# Antibody side chains and the recognition of a rhodanese domain

The target is a rhodanese domain-containing protein from Bacillales.

Target sequence: MVKKITPKELHFMLQGEEKVMVLDVRAEEKFHQFHIEEPNVESCNIPKTTIFGLEESGDELSLPKSREVVVTCTTGNSAAKCADILDRQNYQVILLEGGITAWKEYLKSLEDE

Starting antibody Fv, with heavy (HC) and light (LC) chains each numbered sequentially: VH: DVQLQESGPGLVKPSQSLSLTCSVTGYSIIIGFYWNWIRQFPGNKLEWMGYIAYRGKTGYNPSLKNRVSITRDTSKNQFFLKLNSVTAEDTARYYCTRGFFYFAYWGQGTLVTVSA VL: DIVMTQSQKFMSTSVGDRVSITCKASQNVESFLAWYQQKPGQSPKLLIYSASNRYTGVPDRFTGSGSGTDFTLTINNMKSEDLADYFCQQSYNTPLTFGAGTKLELK

This is the structural model for those sequences.
């Protein structure tokens, strides 16, 4: 079972000294409109369709297997499927619960306005 | 290495405003993290007052209502505390810190006494 | 506001003892709990974050345990330099809040 984290837990990780790798599995257009851009985040975008075909294609992704990768999408459903595939391919993956939507809501909840 | 240092007047009269500066070296306050003010009363009680985040947004302890404001000067890598309408109950040692979930970096603290 | 209660204001102890300091949160804070040490004339020093993780440079005789509402800081083989005030702090919700502190004293 792939490990899951909340937006608060992701925010906690970002306070550490090591950079956090975040894989966004949405379409390129959505990624360019908005994605997690924090100083301690290394963002990358690999659309879910590429990942869905990974076990059949045997392609090598531009992702390290030696580091944990936080996987996200809009609400977390596609990211969960992608994370299961990546886990079977021996990637160290963590699922962001509620995706980009939950992350935005969390950040807004920290503000006074 | 990251260092924080508080400065400002050590004595403030009741009903006036308390103003303090935190000077930060070793890290840019606009690059990351949350930059806080925490005070410690006589008797050792600690109170988180609020922060200014690297993006410039602020969050304040509701117990301070609208008396507190935290601002910054990004060109000097400094952030500031202003506390209005002070009373003797605001006498405390004031610390600036970096953190949100835990505070690994603290200034040395500066004592502010509110007295006629 | 989440109230953090350290029921022991003072604890008398001896060098070499095993000392346990408790902290109780008024509601579930999961593992968003930190411990600080403060010696006279000094700023607080982070010991433990996330309930049980020792911060860099903290001796392994300091251990944190607990989750939810009940937390413990344990000092094994207490040393004279460990005589200090100890504070817990939750970061589950704002306002961030601290316990009132526990002072370790020699018997």
């Amino acid at each position: 079972m792939v490990k899951k984290i909340t937006p608060k837990e992701l925010h906690f990780m970002l306070q550490g000294e090591e950079k956090v790798m975040v894989l966004d599995v949405r379409a390129e257009e959505k990624f360019h409109q908005f994605h997690i851009e924090e100083p301690n985040v290394e963002s990358c975008n690999i659309p879910k369709t590429t990942i869905f075909g990974l076990e059949e294609s045997g392609d090598e992704l531009s992702l390290p297997k030696s580091r944990e990768v936080v996987v996200t999408c809009t609400t977390g459903n596609s990211a969960a499927k992608c994370a299961d595939i990546l886990d079977r391919q021996n990637y160290q993956v963590i699922l962001l619960e509620g995706g980009i939507t939950a992350w935005k809501e969390y950040l807004k909840s920290l503000e006074d306005e | 290495d990251v260092q924080l240092q508080e400065s400002g007047p050590g004595l403030v009269k009741p009903s006036q405003s308390l103003s303090l500066t935190c000077s930060v070296t070793g890290y840019s306050i606009i690059i990351g993290f949350y930059w806080n003010w925490i005070r410690q009363f006589p008797g050792n009680k600690l109170e988180w007052m609020g922060y200014i985040a690297y993006r410039g947004k602020t969050g304040y302890n509701p117990s301070l209502k609208n008396r507190v404001s935290i601002t910054r000067d990004t060109s000097k890598n400094q952030f500031f505390l202003k506390l209005n309408s002070v009373t003797a109950e605001d006498t405390a040692r004031y610390y600036c810190t970096r953190g949100f979930f835990y505070f690994a970096y603290w200034g040395q603290g500066t004592l502010v006494t509110v007295s006629a | 506001d989440i109230v953090m209660t350290q029921s022991q204001k003072f604890m008398s102890t001896s060098v070499g003892d095993r000392v346990s300091i408790t902290c109780k949160a008024s509601q579930n804070v999961e593992s968003f709990l930190a411990w600080y040490q403060q010696k006279p004339g000094q700023s607080p020093k982070l010991l433990i974050y996330s309930a049980s993780n020792r911060y860099t440079g903290v001796p392994d005789r300091f251990t944190g345990s607990g989750s939810g509402t009940d937390f413990t800081l344990t000092i094994n083989n207490m040393k004279s330099e460990d005589l200090a005030d100890y504070f817990c702090q939750q970061s589950y919700n704002t306002p961030l809040t601290f316990g009132a502190g526990t002072k370790l004293e020699l018997k």

All structures and binding effects described here are computed rather than measured.

## Trial 1. HC F101L and LC F32V

The starting design is the first template. HC Phe101 lies against target Lys8, His11 and Phe12, with a backbone hydrogen bond to Gln15, while LC Phe32 touches target Lys8 and Phe12.

In this variant, the predicted interaction is greatly weakened, and the template stands. No reliable binding pose emerges. Both swaps retain hydrophobicity, which suggests that the size or flatness of at least one ring matters.

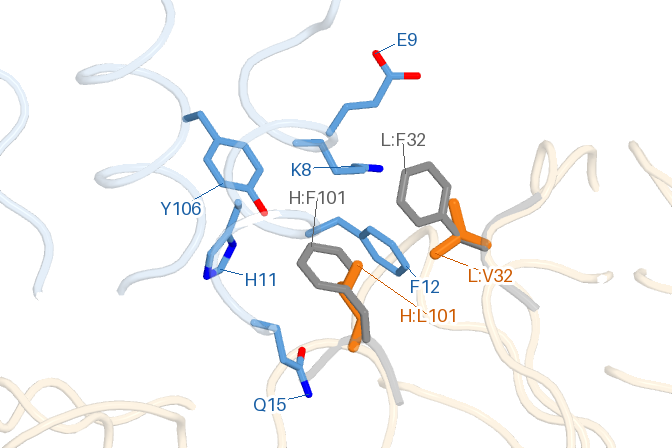
HC F101L and LC F32V overlaid on the template's pose, with old side chains gray, new ones orange, and target residues, including Lys8, His11 and Phe12, blue. Only one of the repeated predictions is pictured each time, with dashes for its possible hydrogen bonds; only those that persist from model to model count as bonds in the text.

## Trial 2. HC F33Y and LC F32Y

Each swap adds a hydroxyl to a ring. HC Phe33 rests on target Gln15, and LC Phe32 on target Lys8 and Phe12.

The pair amounts to a large gain for predicted binding and becomes the template. Both rings keep their packing, and HC Tyr33 adds a hydrogen bond to the backbone of target Gly16. Elsewhere, HC Arg98 gains a salt bridge to target Glu17, and HC Thr58 a backbone hydrogen bond with target Asp112. Adding polar contacts without giving up packing probably explains the gain, though neither swap is tested alone.

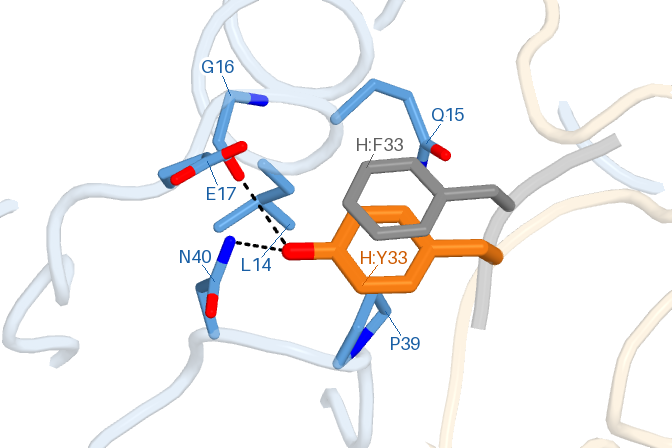
HC F33Y beside target Gln15, Gly16, Glu17 and Asn40.

## Trial 3. HC I31S/R55K and LC Y92D

HC Ile31 grazes target Pro39. HC Arg55 forms a salt bridge with target Glu38 and hydrogen-bonds to the Glu37 backbone. The backbone of LC Tyr92 bonds to target Lys8.

The predicted change in binding is negligible, so the template stays. LC Asp92 keeps the backbone bond and adds a salt bridge to target Lys8, while HC Lys55 only brushes target Glu38 and HC Ser31 remains peripheral. The gained and lost charge pairs may cancel, or both may matter little.

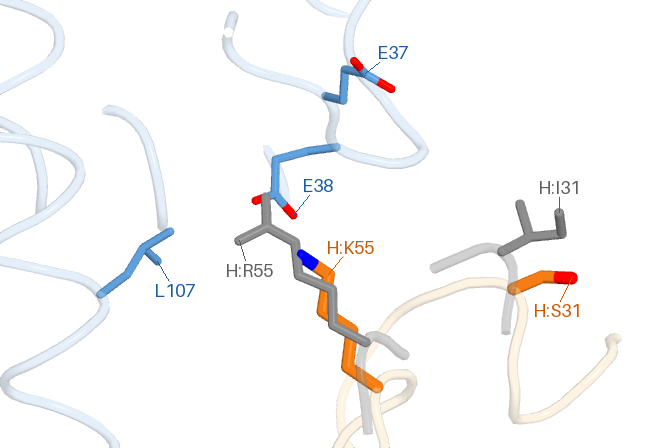
HC I31S/R55K with target Glu37, Glu38 and Leu107.

## Trial 4. HC Y27W/R55N/F100S

HC Tyr27 skims target Pro39, HC Arg55 engages target Glu37 and Glu38, and HC Phe100 sits against target His11 and Leu110.

With these swaps, the modelled interaction is much weaker, and none is kept. The complex has no dependable geometry. Since the HC Arg55 contacts were given up in trial 3 without net cost, the likelier cause is replacing the HC Phe100 ring with a small polar group.

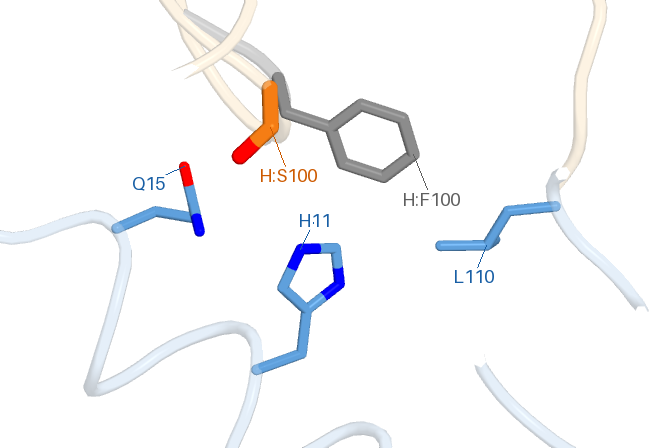
HC F100S overlaid on the template's pose, with target His11, Gln15 and Leu110.

## Trial 5. HC Y34T/Y54R

HC Tyr34 leans on target His11. HC Tyr54 covers target Glu38 and Pro39 and hydrogen-bonds to the glutamate.

This pair is a heavy loss for predicted binding and is discarded. The binding pose is uncertain. Arginine might seem a natural partner for glutamate, but any attraction apparently fails to repay the removal of the rings.

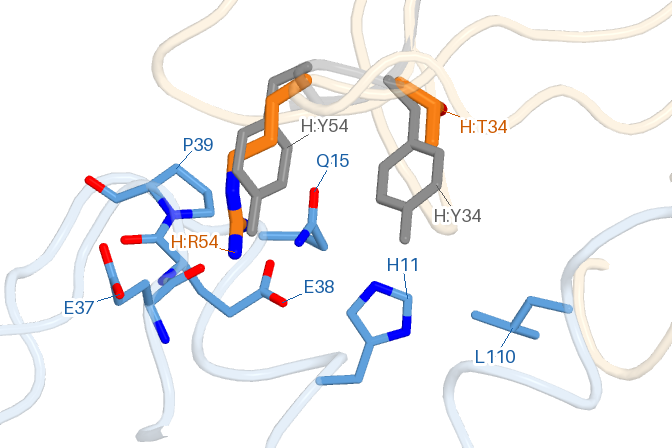
HC Y34T/Y54R overlaid on the template's pose, with target His11, Glu38 and Pro39.

## Trial 6. HC I31S and LC Y92D/N93K/T94S

HC Ile31 lies at the edge of target Pro39, and LC Tyr92 bonds through its backbone to target Lys8. LC Asn93 and Thr94 make no lasting target contact.

The computed change in binding is an increase, and all four swaps enter the template. LC Asp92 again forms a salt bridge with target Lys8, while the other new residues add no contacts. HC Phe100 gains packing against target Gln15, and HC Tyr60 loses a backbone bond to target Asp112. Unlike trial 3, this variant retains HC Arg55, which could explain the difference, as could an indirect effect of LC N93K/T94S on their loop.

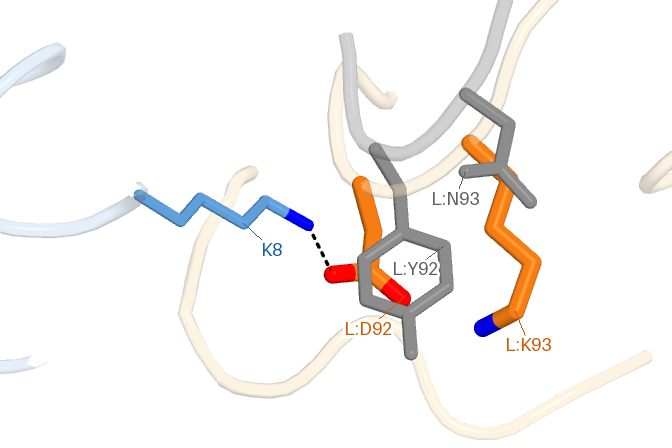
LC Y92D/N93K with target Lys8.

## Trial 7. HC Y51V and LC Y32D

HC Tyr51 hydrogen-bonds to the backbone of target Leu110, and LC Tyr32 lies across target Lys8 and Phe12.

In this variant, the predicted interaction is sharply weakened, leaving the template unchanged. The antibody cannot be placed with confidence. Valine has no side-chain hydrogen-bond donor, and aspartate would replace a broad packing surface with negative charge near target Glu9. Either change could contribute.

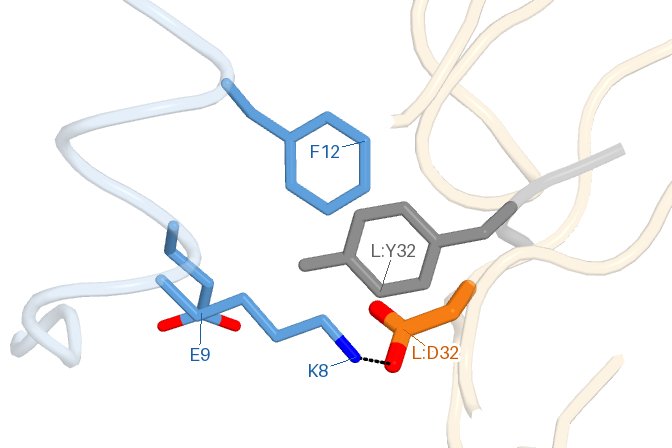
LC Y32D with target Lys8, Glu9 and Phe12.

## Trial 8. HC Y105H and LC Y32K/S91W

HC Tyr105 hydrogen-bonds to target Glu17. LC Tyr32 covers target Lys8 and Phe12, and LC Ser91 just reaches that lysine.

The combination counts as a large loss for predicted binding and is set aside. No trustworthy pose is available. The new lysine could repel target Lys8, tryptophan could crowd the same patch, and the shorter histidine might miss target Glu17.

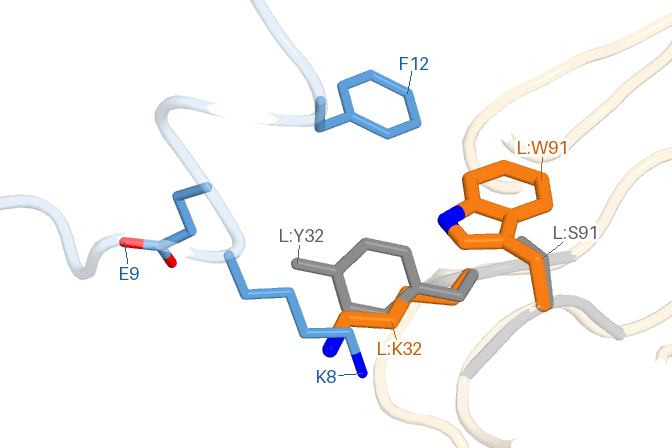
LC Y32K/S91W overlaid on the template's pose, with target Lys8, Glu9 and Phe12.

## Trial 9. HC Y33F/Y51K/F101I

In the current template, HC Tyr33 touches target Gln15 and hydrogen-bonds to Gly16 and Asn40. HC Tyr51 bonds to target Leu110, and HC Phe101 nestles among target Lys8, His11, Phe12 and Gln15.

The expected change in binding is a steep decrease, so the template holds. The pose is unresolved. As in trial 1, an aliphatic residue may fit poorly at HC 101, but the removal of the tyrosine hydroxyls confounds that reading.

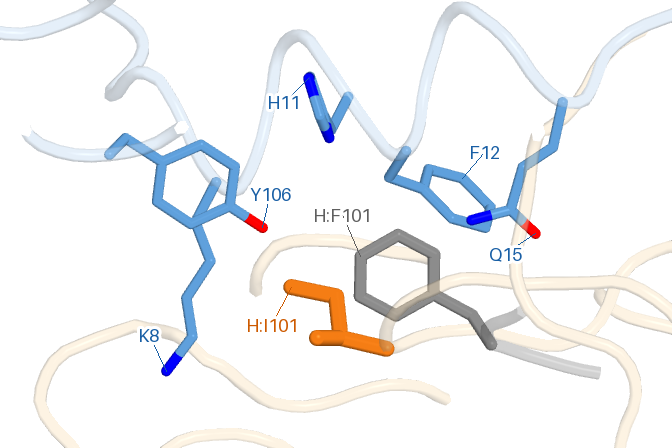
HC F101I among target Lys8, His11, Phe12 and Gln15.

## Trial 10. HC F101S and LC Y32F/D92Y

HC Phe101 spans the target helix from Lys8 to Gln15. LC Tyr32 meets target Lys8 and Phe12, and LC Asp92 pairs with the lysine's charge.

Here the modelled interaction is severely weakened, and the variant is dropped. No convincing complex forms. Both LC swaps restore residues present in the starting interface, so suspicion falls mainly on HC Ser101, which offers the helix little surface.

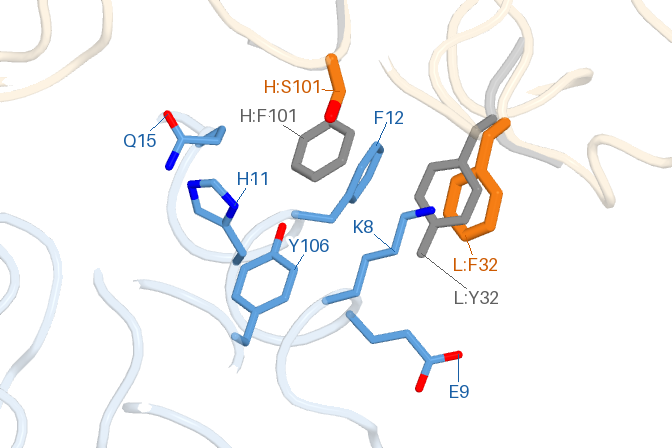
HC F101S and LC Y32F overlaid on the template's pose, with target Lys8, His11 and Phe12.

## Trial 11. HC F101S and LC Y32F

The same rings over target Lys8 and Phe12 are swapped, but LC Asp92 stays.

This pair is also a large loss for predicted binding and is not kept. The pose is again unreliable, so the preceding loss does not require LC D92Y. Removing the whole HC Phe101 ring probably costs more than removing the LC Tyr32 hydroxyl.

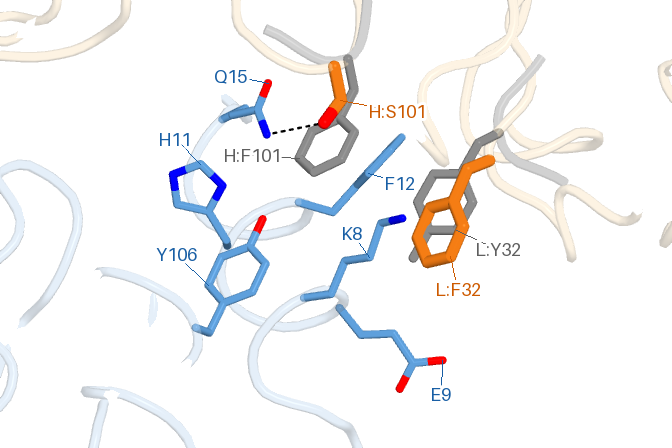
HC F101S and LC Y32F with target Lys8, His11, Phe12 and Gln15.

## Trial 12. HC Y33F and LC D92Y

HC Tyr33 rests on target Gln15 and bonds to Gly16 and Asn40, while LC Asp92 forms its salt bridge with target Lys8.

The predicted change in binding is a decrease, and the template remains. HC Phe33 merely grazes target Leu14, and LC Tyr92 keeps only the backbone bond. Target Gln15 trades packing against HC Tyr34, Phe100 and Phe101 for hydrogen bonds to the backbone of HC 100–102. The HC Tyr33 hydroxyl may anchor its ring, although the missing salt bridge could also contribute.

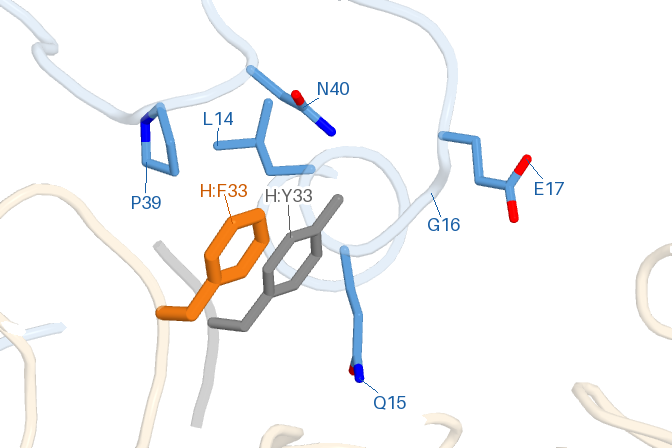
HC Y33F with target Leu14, Gln15, Gly16 and Asn40.

## Trial 13. HC G32Y/Y51R/R55P

HC Gly32 scarcely meets target Pro39, HC Tyr51 bonds to the target Leu110 backbone, and HC Arg55 holds target Glu37 and Glu38.

In this variant, the predicted interaction is roughly preserved, and the template is unchanged. HC Tyr32 settles against target Leu14, Pro39 and Asn40, HC Arg51 maintains the backbone bond, and HC Pro55 makes no stable contact. HC Tyr33 exchanges its hydrogen-bond partners for the target Gln15 backbone, and HC Tyr34 loses a bond to target His11. New packing plausibly offsets the lost polar contacts.

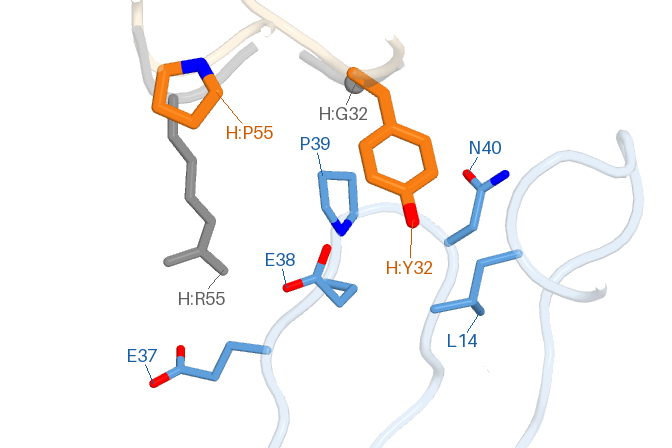
HC G32Y/R55P with target Leu14, Glu38, Pro39 and Asn40.

## Trial 14. HC K57N/F100Q

HC Lys57 lies along target Glu111, and HC Phe100 fits against target His11, Gln15 and Leu110.

These swaps amount to a large loss for computed binding and are rejected. HC Gln100 hydrogen-bonds to target His11 but loses the ring's packing, and HC Asn57 hardly reaches target Glu111. Target Gln15 again trades packing for bonds to the HC backbone. The added hydrogen bonds seem a poor substitute for nonpolar contact, though the two swaps are not separated.

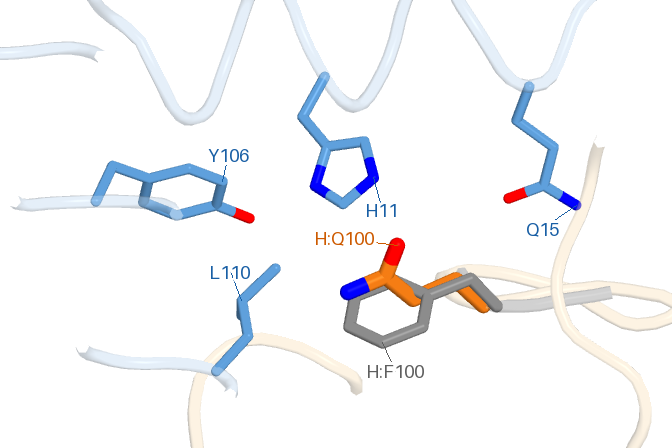
HC F100Q with target His11, Gln15, Tyr106 and Leu110.

## Trial 15. HC Y51F/Y60N and LC Y32R/D92N

HC Tyr51 bonds to target Leu110, and HC Tyr60 brushes target Asp112. LC Tyr32 and Asp92 both engage target Lys8, and the ring also meets target Phe12.

The computed change in binding is a large decrease, so the template stands. The model gives no credible pose. Adding positive charge and removing negative charge beside target Lys8 is a plausible cause, together with the lost LC ring, but the HC swaps may share responsibility.

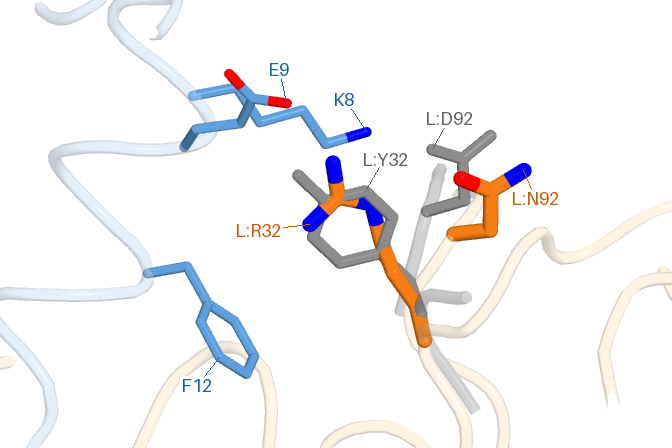
LC Y32R/D92N with target Lys8, Glu9 and Phe12.

## Trial 16. HC F100W/F101S/Y102H

HC Phe100 and Phe101 together cover target Lys8, His11, Phe12, Gln15 and Leu110, while HC Tyr102 flanks target Phe12.

With these swaps, the predicted interaction is far weaker, and none is retained. The bound arrangement is undefined. The result matches the other HC F101S variants, so it says little about whether the tryptophan or histidine would be tolerated alone.

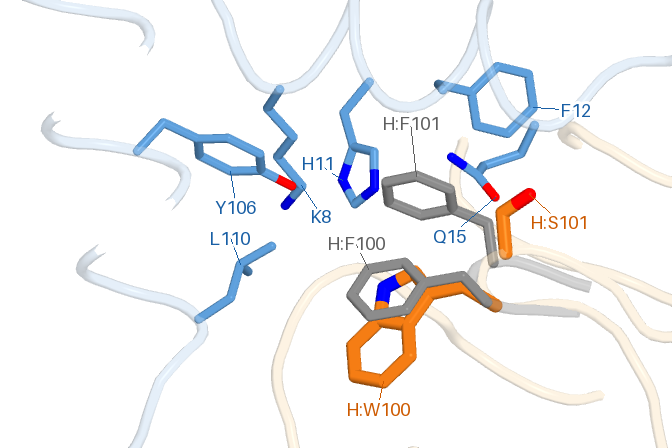
HC F100W/F101S overlaid on the template's pose, with target His11, Phe12, Gln15 and Leu110.

## Trial 17. HC A53D and LC Y49K/D92Y

HC Ala53 has no persistent target contact. The framework residue LC Tyr49 rests on target Phe12, and LC Asp92 pairs with target Lys8.

The combination is a gain for predicted binding and becomes the template. HC Asp53 makes no steady contact, LC Lys49 only skims target Phe12, and LC Tyr92 keeps just the backbone bond. HC Lys57 gains a salt bridge to target Glu111, while HC Arg55 releases target Glu37 and Glu38. These changes do not readily explain the improvement, but they suggest that the LC 92 salt bridge is dispensable.

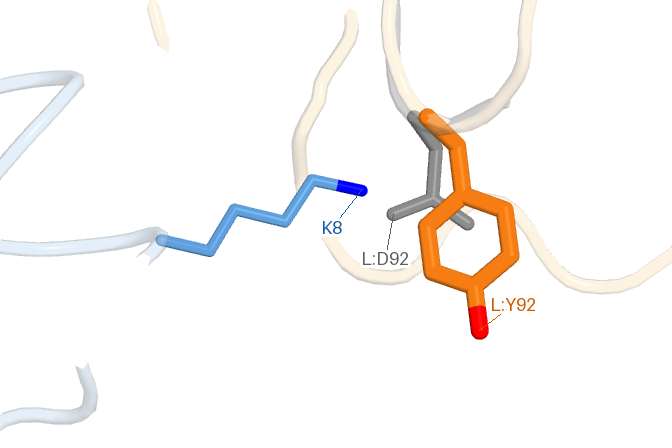
LC D92Y with target Lys8.

## What the target wants from a binder

The best design comes from trial 17 and is predicted to bind far better than the start, with a confidently modelled interface. It carries HC I31S/F33Y/A53D and LC F32Y/Y49K/N93K/T94S.

Final sequence: VH: DVQLQESGPGLVKPSQSLSLTCSVTGYSIISGYYWNWIRQFPGNKLEWMGYIDYRGKTGYNPSLKNRVSITRDTSKNQFFLKLNSVTAEDTARYYCTRGFFYFAYWGQGTLVTVSA VL: DIVMTQSQKFMSTSVGDRVSITCKASQNVESYLAWYQQKPGQSPKLLIKSASNRYTGVPDRFTGSGSGTDFTLTINNMKSEDLADYFCQQSYKSPLTFGAGTKLELK

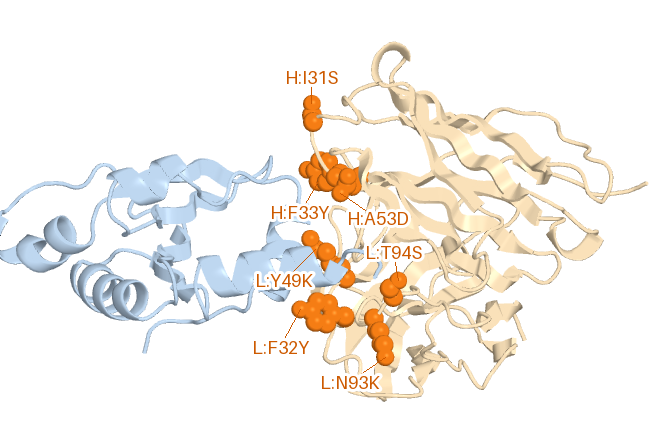
The final complex, with the target pale blue, the binder pale orange, and side chains that differ from the start as orange spheres.

The predictions favor aromatic cover for the target helix bearing Lys8, His11, Phe12 and Gln15. Phenylalanine at HC 100 and 101 and tyrosine at LC 32 form the core, flanked by HC Tyr34 and Tyr102. Because the swaps come in groups, each position's importance is inferred from recurring patterns.

Around that core, the favored design uses tyrosines as hydrogen-bond partners: HC 33 for target Gly16 and Asn40, HC 54 for target Glu38, and HC 105 for target Glu17. Positive side chains at HC 98 and 57 meet target Glu17 and Glu111, respectively. HC 31 and 55 and LC 49 and 92 appear more permissive.

The predictions disfavor small or polar residues at HC 100, serine or aliphatic residues at HC 101, valine or either charge at LC 32, and removing the HC 34 and 54 rings together. They favor keeping the central rings and adding polar contacts where no core packing is sacrificed.